The target was the archaeal CRISPR type III-B/RAMP module-associated protein Cmr5.

Target sequence: MKEVQAALKFREKLGIKGDEAAGLSRKAKRMFSMTLTEGAISSFLFAYSKAKNENVKKLLSNYEEYKNLEKEEGEWGLIAAFLIKEALSDMKLDGDLVNLMNKLHEKDVRMKVERATLRYLEALGKVLDAYS

Starting minibinder sequence: SLRERLVRSGLPFAKHLPGLSPEQIAKLEAARAEDAGMSPEEAAEVRREVIRRVREQRAAEAAS

Predicted starting complex, target first:
Amino acid sequence: MKEVQAALKFREKLGIKGDEAAGLSRKAKRMFSMTLTEGAISSFLFAYSKAKNENVKKLLSNYEEYKNLEKEEGEWGLIAAFLIKEALSDMKLDGDLVNLMNKLHEKDVRMKVERATLRYLEALGKVLDAYS
Amino acid sequence: SLRERLVRSGLPFAKHLPGLSPEQIAKLEAARAEDAGMSPEEAAEVRREVIRRVREQRAAEAAS
């Protein structure tokens, strides 16, 4: 499963384990639930409101920058950047919130983003749980 | 109400999305309203109210 492979690669690269993995897994599951019940516009806006726009863009370039951020900002930023890089790779997004939202107002795009987001968040949560 | 809840949720996002016009924010909120099962008429009302409130919020912030 490419989603599981992406989540394993992400976890391995950052060495995330123990309490940090458990915390990040809880956030991934929270975003999964929000995406399922409220849709991708709501869930990405929430993640960006926690992470801040510039941090998501920074983390998209280099995940390790999360170590230089406040915990909440870094964790939500990692989740958003992971989704943009892996789940939404075909869209070639630059991580800017305005550019993302301009694509999400189109229903066909929004539905595809929602499906991909759900699949990758489920894989991320399970992989992180295995290392918590 | 669902409509009022969606309109209220859009106002915090205006603070986090300064690069979007009130019309663009309202379009996103109308899309959320449709996803939540609101009628086209209800989604149009959400769009109009969000435009009004975002403009008011930004004008108030500019005056402070």
């Amino acid at each position: 499963m490419k989603e599981v492979q992406a989540a394993l690669k992400f976890r391995e690269k950052l060495g995330i384990k123990g309490d940090e993995a458990a915390g990040l897994s809880r956030k991934a599951k929270r975003m999964f639930s929000m995406t399922l019940t409220e849709g991708a516009i709501s869930s990405f806006l929430f993640a960006y409101s926690k992470a801040k726009n510039e941090n998501v863009k920074k983390l998209l370039s280099n995940y390790e920058e999360y170590k230089n951020l406040e915990k909440e900002e870094g964790e939500w930023g990692l989740i958003a950047a992971f989704l943009i890089k892996e789940a939404l790779s075909d869209m070639k997004l630059d991580g800017d919130l305005v550019n993302l939202m301009n694509k999400l107002h189109e229903k066909d795009v929004r539905m595809k983003v929602e499906r991909a987001t759900l699949r990758y968040l489920e894989a991320l949560g399970k992989v992180l749980d295995a290392y918590s | 109400s669902l409509r009022e809840r969606l309109v209220r949720s859009g106002l915090p996002f205006a603070k986090h999305l300064p690069g979007l016009s009130p019309e663009q924010i309202a379009k996103l909120e109308a899309a959320r309203a449709e996803d939540a099962g609101m009628s086209p008429e209800e989604a149009a009302e959400v769009r109009r109210e969000v435009i009004r409130r975002v403009r008011e919020q930004r004008a108030a912030e500019a005056a402070s």

Every structure and outcome described here reflects a computational prediction of the interface, not a laboratory measurement.

In the first trial, the substitution P12F in helix 1 of the binder increased predicted affinity. The starting design could not be placed on the target with confidence, whereas the variant took up a defined position, with F12 against the target's F46. Phenylalanine offers a broader nonpolar face than proline, and the pairing of aromatic rings probably gave the binder an anchor. The variant became the parent sequence, the running best on which further substitutions were made and against which they were judged.

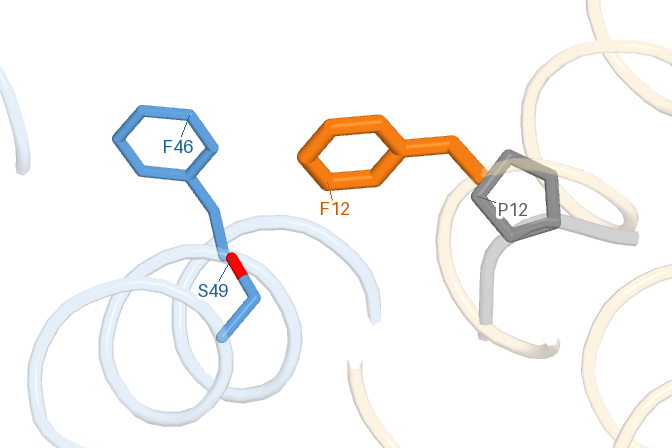
P12F beside target residues F46 and S49, with the old side chain in gray, the new one in orange and the target's residues in blue. Dashes in these pictures mark polar contacts in a single prediction; the description keeps to bonds found in a majority of the models.

R32E, in helix 2 of the binder, sharply decreased predicted affinity. The arginine had formed a salt bridge with the target's E38 and rested against its I41, but with glutamate no reliable binding mode was found. Placing a negative charge beside E38 plausibly turned attraction into repulsion, and the substitution was discarded.

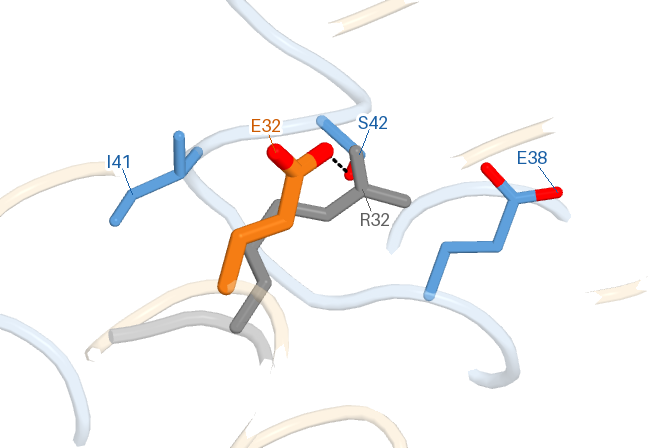
R32E with target residues E38, I41 and S42.

Predicted affinity also decreased with L17V, in the binder's loop. Leucine had reached L45, Y48, S49 and L97 of the target, of which valine retained only L97. The binder's H16 also lost contact with target S49, and its L20 with target L97. The shorter, β-branched valine apparently could not span this patch, so leucine was kept.

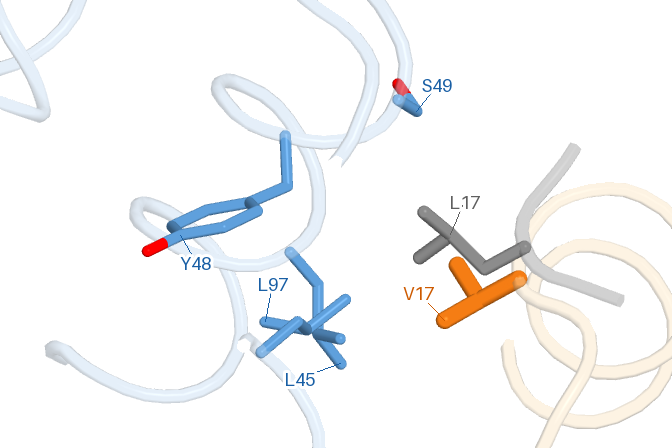
L17V among target residues L45, Y48, S49 and L97.

At the same position, L17M decreased predicted affinity as well. Leucine's contacts gave way to a complex whose arrangement was uncertain. Since methionine is hydrophobic and has ample reach, the result suggested that the site depended on leucine's branched shape as well as its nonpolar character.

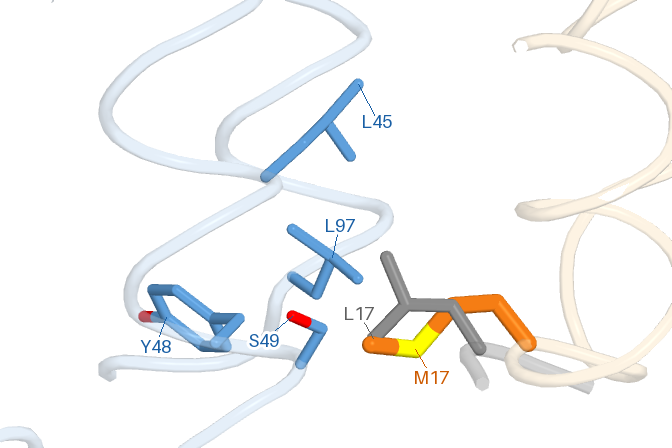
L17M with the target's L45, Y48, S49 and L97.

The substitution A26G, in helix 2, increased predicted affinity. Neither alanine nor glycine made a persistent contact with the target, and the only change noted elsewhere was that the binder's H16 no longer lay against target S49. The contacts therefore did not explain the gain. A26G joined P12F in the parent sequence.

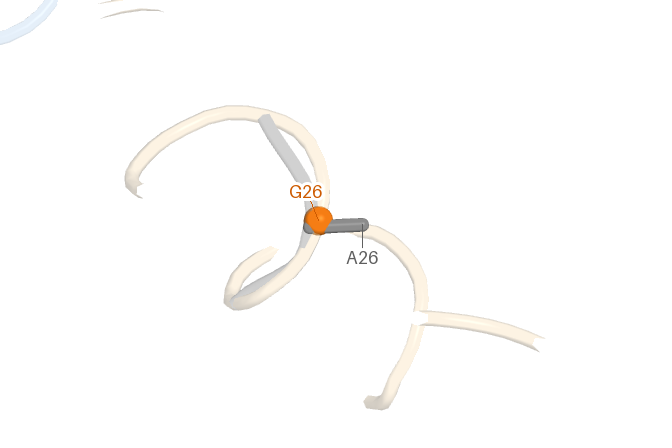
A26G, with no target residue near enough to be drawn.

A large decrease in predicted affinity followed L20M in the loop. Leucine had touched the target's L97, while methionine extended to V98 and M101 as well, and the binder's R32 gained a hydrogen bond to target S42. However, the binder's L17 came away from target L45, Y48 and S49. The new contacts seemed a poor exchange for the seating of L17, and the substitution was not kept.

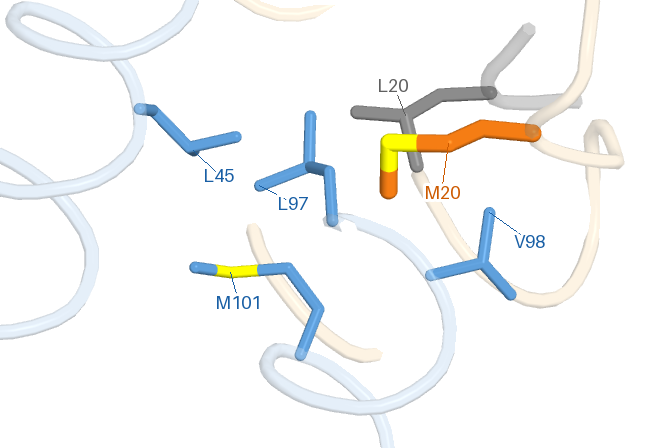
L20M alongside target residues L45, L97, V98 and M101.

G19H, at the neighboring loop position, decreased predicted affinity. Glycine had only grazed the target's V98, whereas histidine leaned against its N53. These contacts gave no clear reason for the decline, and the parent sequence retained glycine.

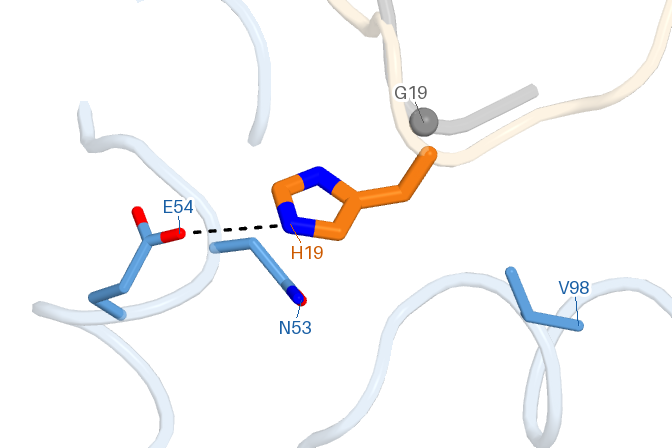
G19H near target residues N53, E54 and V98.

With F13I in helix 1, predicted affinity decreased markedly. Isoleucine still met the target's L45, as phenylalanine had, and hydrogen bonds appeared from binder Q24 to target N102 and from binder R32 to target S42. Yet the binder's L17 again lost target L45, Y48 and S49. The aromatic ring may have helped to hold the binder in an orientation that let its loop engage.

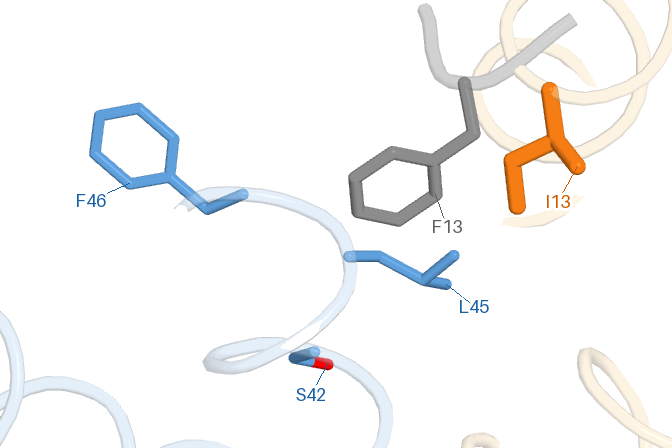
F13I with target residues S42, L45 and F46.

The loop substitution L20F produced a steep decrease in predicted affinity. Where leucine had sat against the target's L97, phenylalanine left the binder without a well-defined placement. Together with L20M, this implied that the position had little tolerance for a longer or bulkier side chain, even a hydrophobic one.

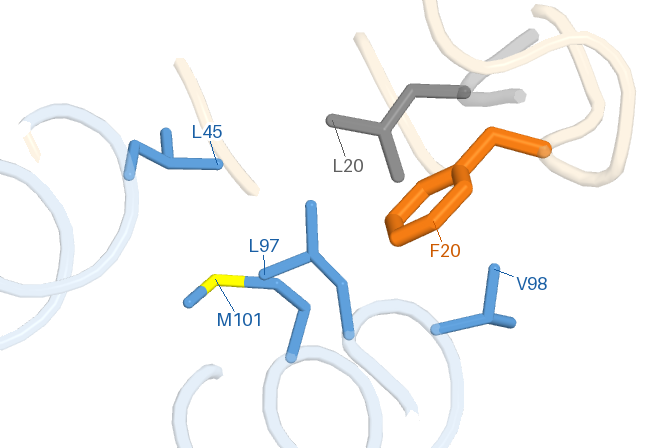
L20F beside the target's L45, L97, V98 and M101.

D35W, in helix 2, greatly decreased predicted affinity. Aspartate had formed a salt bridge with the target's R110, although it also lay near the like-charged E114 of the target. The tryptophan variant could not be positioned reliably. Any relief of repulsion was presumably outweighed by the loss of the ion pair or by the bulk of the indole ring.

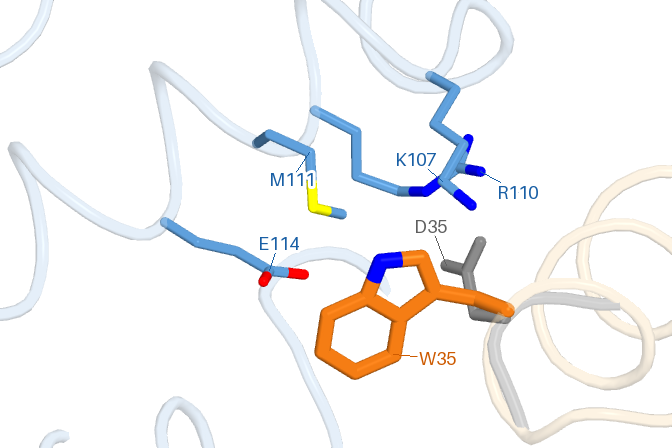
D35W, overlaid on the pose of the parent sequence, with target residues K107, R110, M111 and E114.

Back in the loop, L17T decreased predicted affinity. Like valine, threonine kept the contact with target L97 but gave up L45, Y48 and S49. The two side chains are similar in shape and differ in polarity, so their shared pattern pointed to insufficient reach.

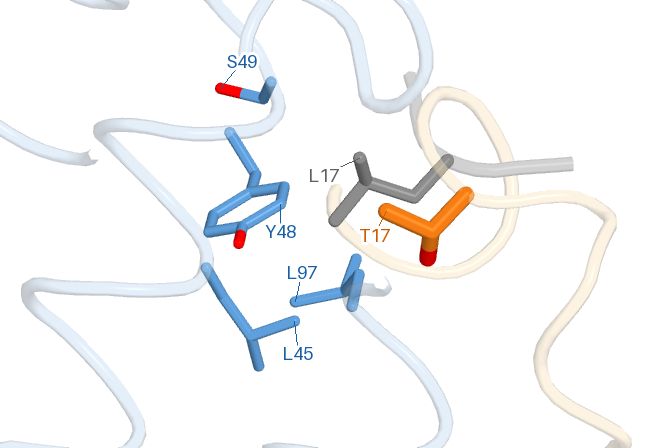
L17T among target residues L45, Y48, S49 and L97.

Predicted affinity decreased strongly with F13E in helix 1. Phenylalanine had covered the target's L45, and with glutamate the prediction no longer settled on a credible complex. A carboxylate is costly to remove from water, which probably made it a poor partner for this nonpolar surface.

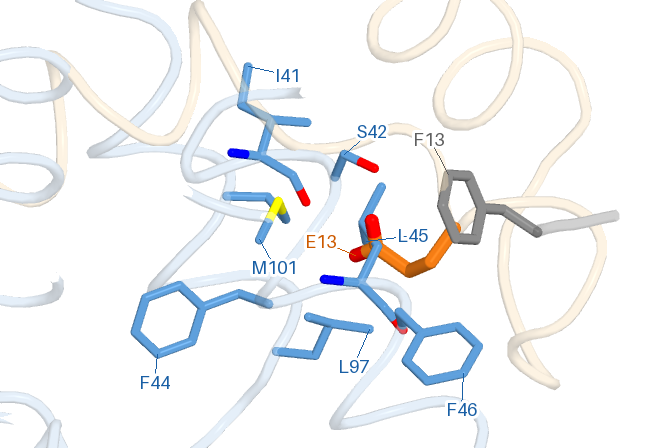
F13E, superimposed on the pose of the parent sequence, with target residues I41, S42, F44, L45, F46, L97 and M101.

A31H, in helix 2, greatly increased predicted affinity. Alanine had only brushed the target's I41, H105 and R110, whereas histidine fitted against each of them and formed a hydrogen bond to H105. The binder's H16 also regained its contact with target S49. The imidazole ring appeared to fill underused space while supplying a polar group suited to this partly polar site. A31H was carried forward with P12F and A26G.

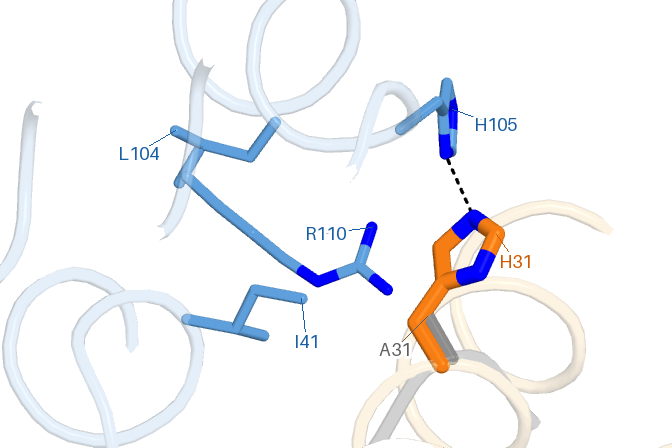
A31H with target residues I41, L104, H105 and R110.

On this new parent sequence, the loop substitution G19Y left predicted affinity essentially unchanged. In place of glycine's glancing contact with target V98, tyrosine lay against target N53 and L97, but the binder's L20 lost its own contact with L97. The gain and loss may have offset each other, and the substitution was not adopted.

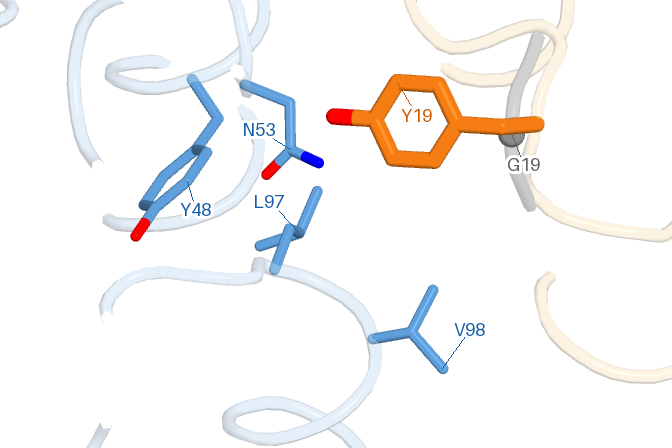
G19Y near the target's Y48, N53, L97 and V98.

L17G caused a large decrease in predicted affinity. It removed the loop side chain that had bridged target L45, Y48, S49 and L97, and the binder's position became uncertain. The lost hydrophobic packing was the likely cause, perhaps compounded by a more flexible backbone.

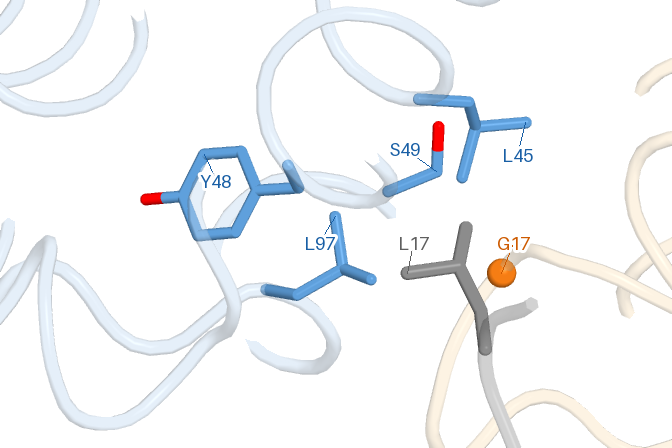
L17G with target residues L45, Y48, S49 and L97.

L17K likewise decreased predicted affinity sharply. No dependable arrangement emerged to replace leucine's contacts. Lysine has a long aliphatic stem, but it is unbranched and ends in a charge, both of which probably suited this largely hydrophobic patch poorly.

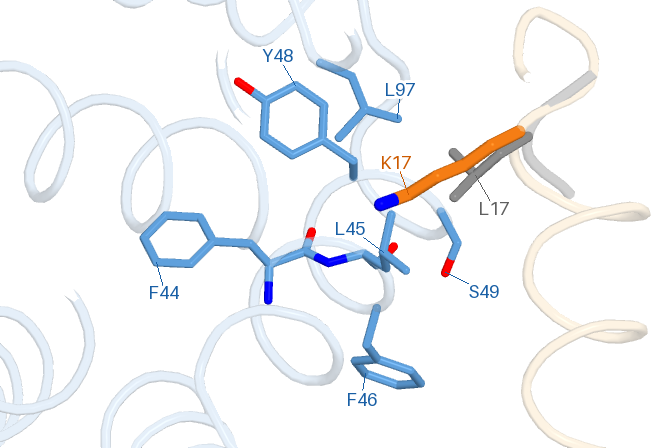
L17K, laid onto the pose of the parent sequence, with target residues F44, L45, F46, Y48, S49 and L97.

Predicted affinity increased with R32N in helix 2. In the parent sequence, arginine had paired with the target's E38 and rested on its I41 and S42. Asparagine gave up the salt bridge, stayed against I41 and formed a hydrogen bond to S42. The ion pair was thus dispensable in this background, which suggested that R32E had suffered more from its negative charge than from the absence of arginine. R32N entered the parent sequence.

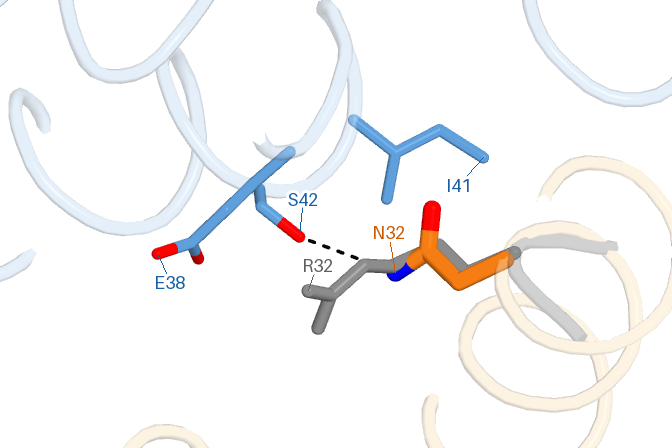
R32N beside target residues E38, I41 and S42.

D35Q, one turn further along helix 2, led to a large decrease in predicted affinity. Aspartate's salt bridge to the target's R110 was no longer possible, and the complex could not be modelled with confidence. Because a modest neutral amide shared this fate with tryptophan, the missing negative charge was the simplest explanation for both. Aspartate was retained.

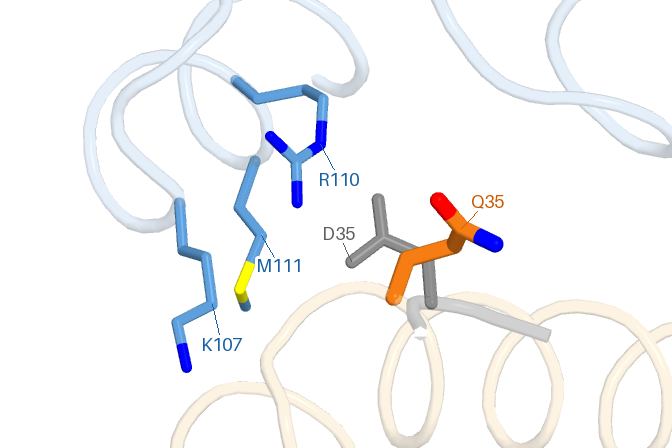
D35Q with target residues K107, R110 and M111.

The best design overall combined P12F, A26G, A31H and R32N. Its interface was modelled with confidence, and its predicted affinity was far higher than that of the starting design.

Final sequence: SLRERLVRSGLFFAKHLPGLSPEQIGKLEAHNAEDAGMSPEEAAEVRREVIRRVREQRAAEAAS

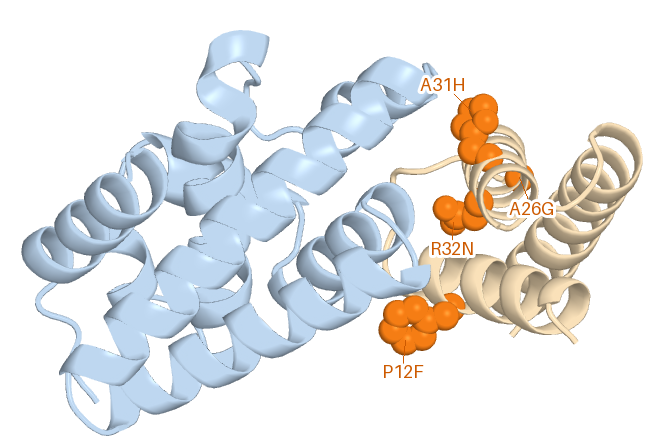
The whole final complex, with the target in pale blue, the binder in pale orange and the side chains that differ from the start as orange spheres.

Taken together, the predictions favored a binder that covered the target's hydrophobic helical surface with closely fitting side chains. In helix 1, this meant aromatic rings, with F12 on target F46 and F13 on target L45 and F46, while the nearby H16 met target S49. In the loop, it meant leucines, with L17 across target L45, Y48, S49 and L97, and L20 against target L97. Along helix 2, the favored chemistry was more polar: a hydrogen-bonding ring at position 31 for target H105, a short neutral amide at position 32 for target S42, and a negative charge at position 35 for target R110. The binder's K27 also lay against target H105, and its L28 against target I41, M101 and H105, although neither was varied. Glycine was preferred to alanine at position 26 for no evident reason.

The predictions disfavored every tested replacement of the binder's L17, longer or bulkier side chains at position 20, loss of the ring at position 13, an acidic residue facing target E38, and loss of the charge at position 35. Larger residues at position 19 brought no benefit. Added contacts did not by themselves increase predicted affinity, and it decreased sharply when they came at the expense of the packing around the binder's L17.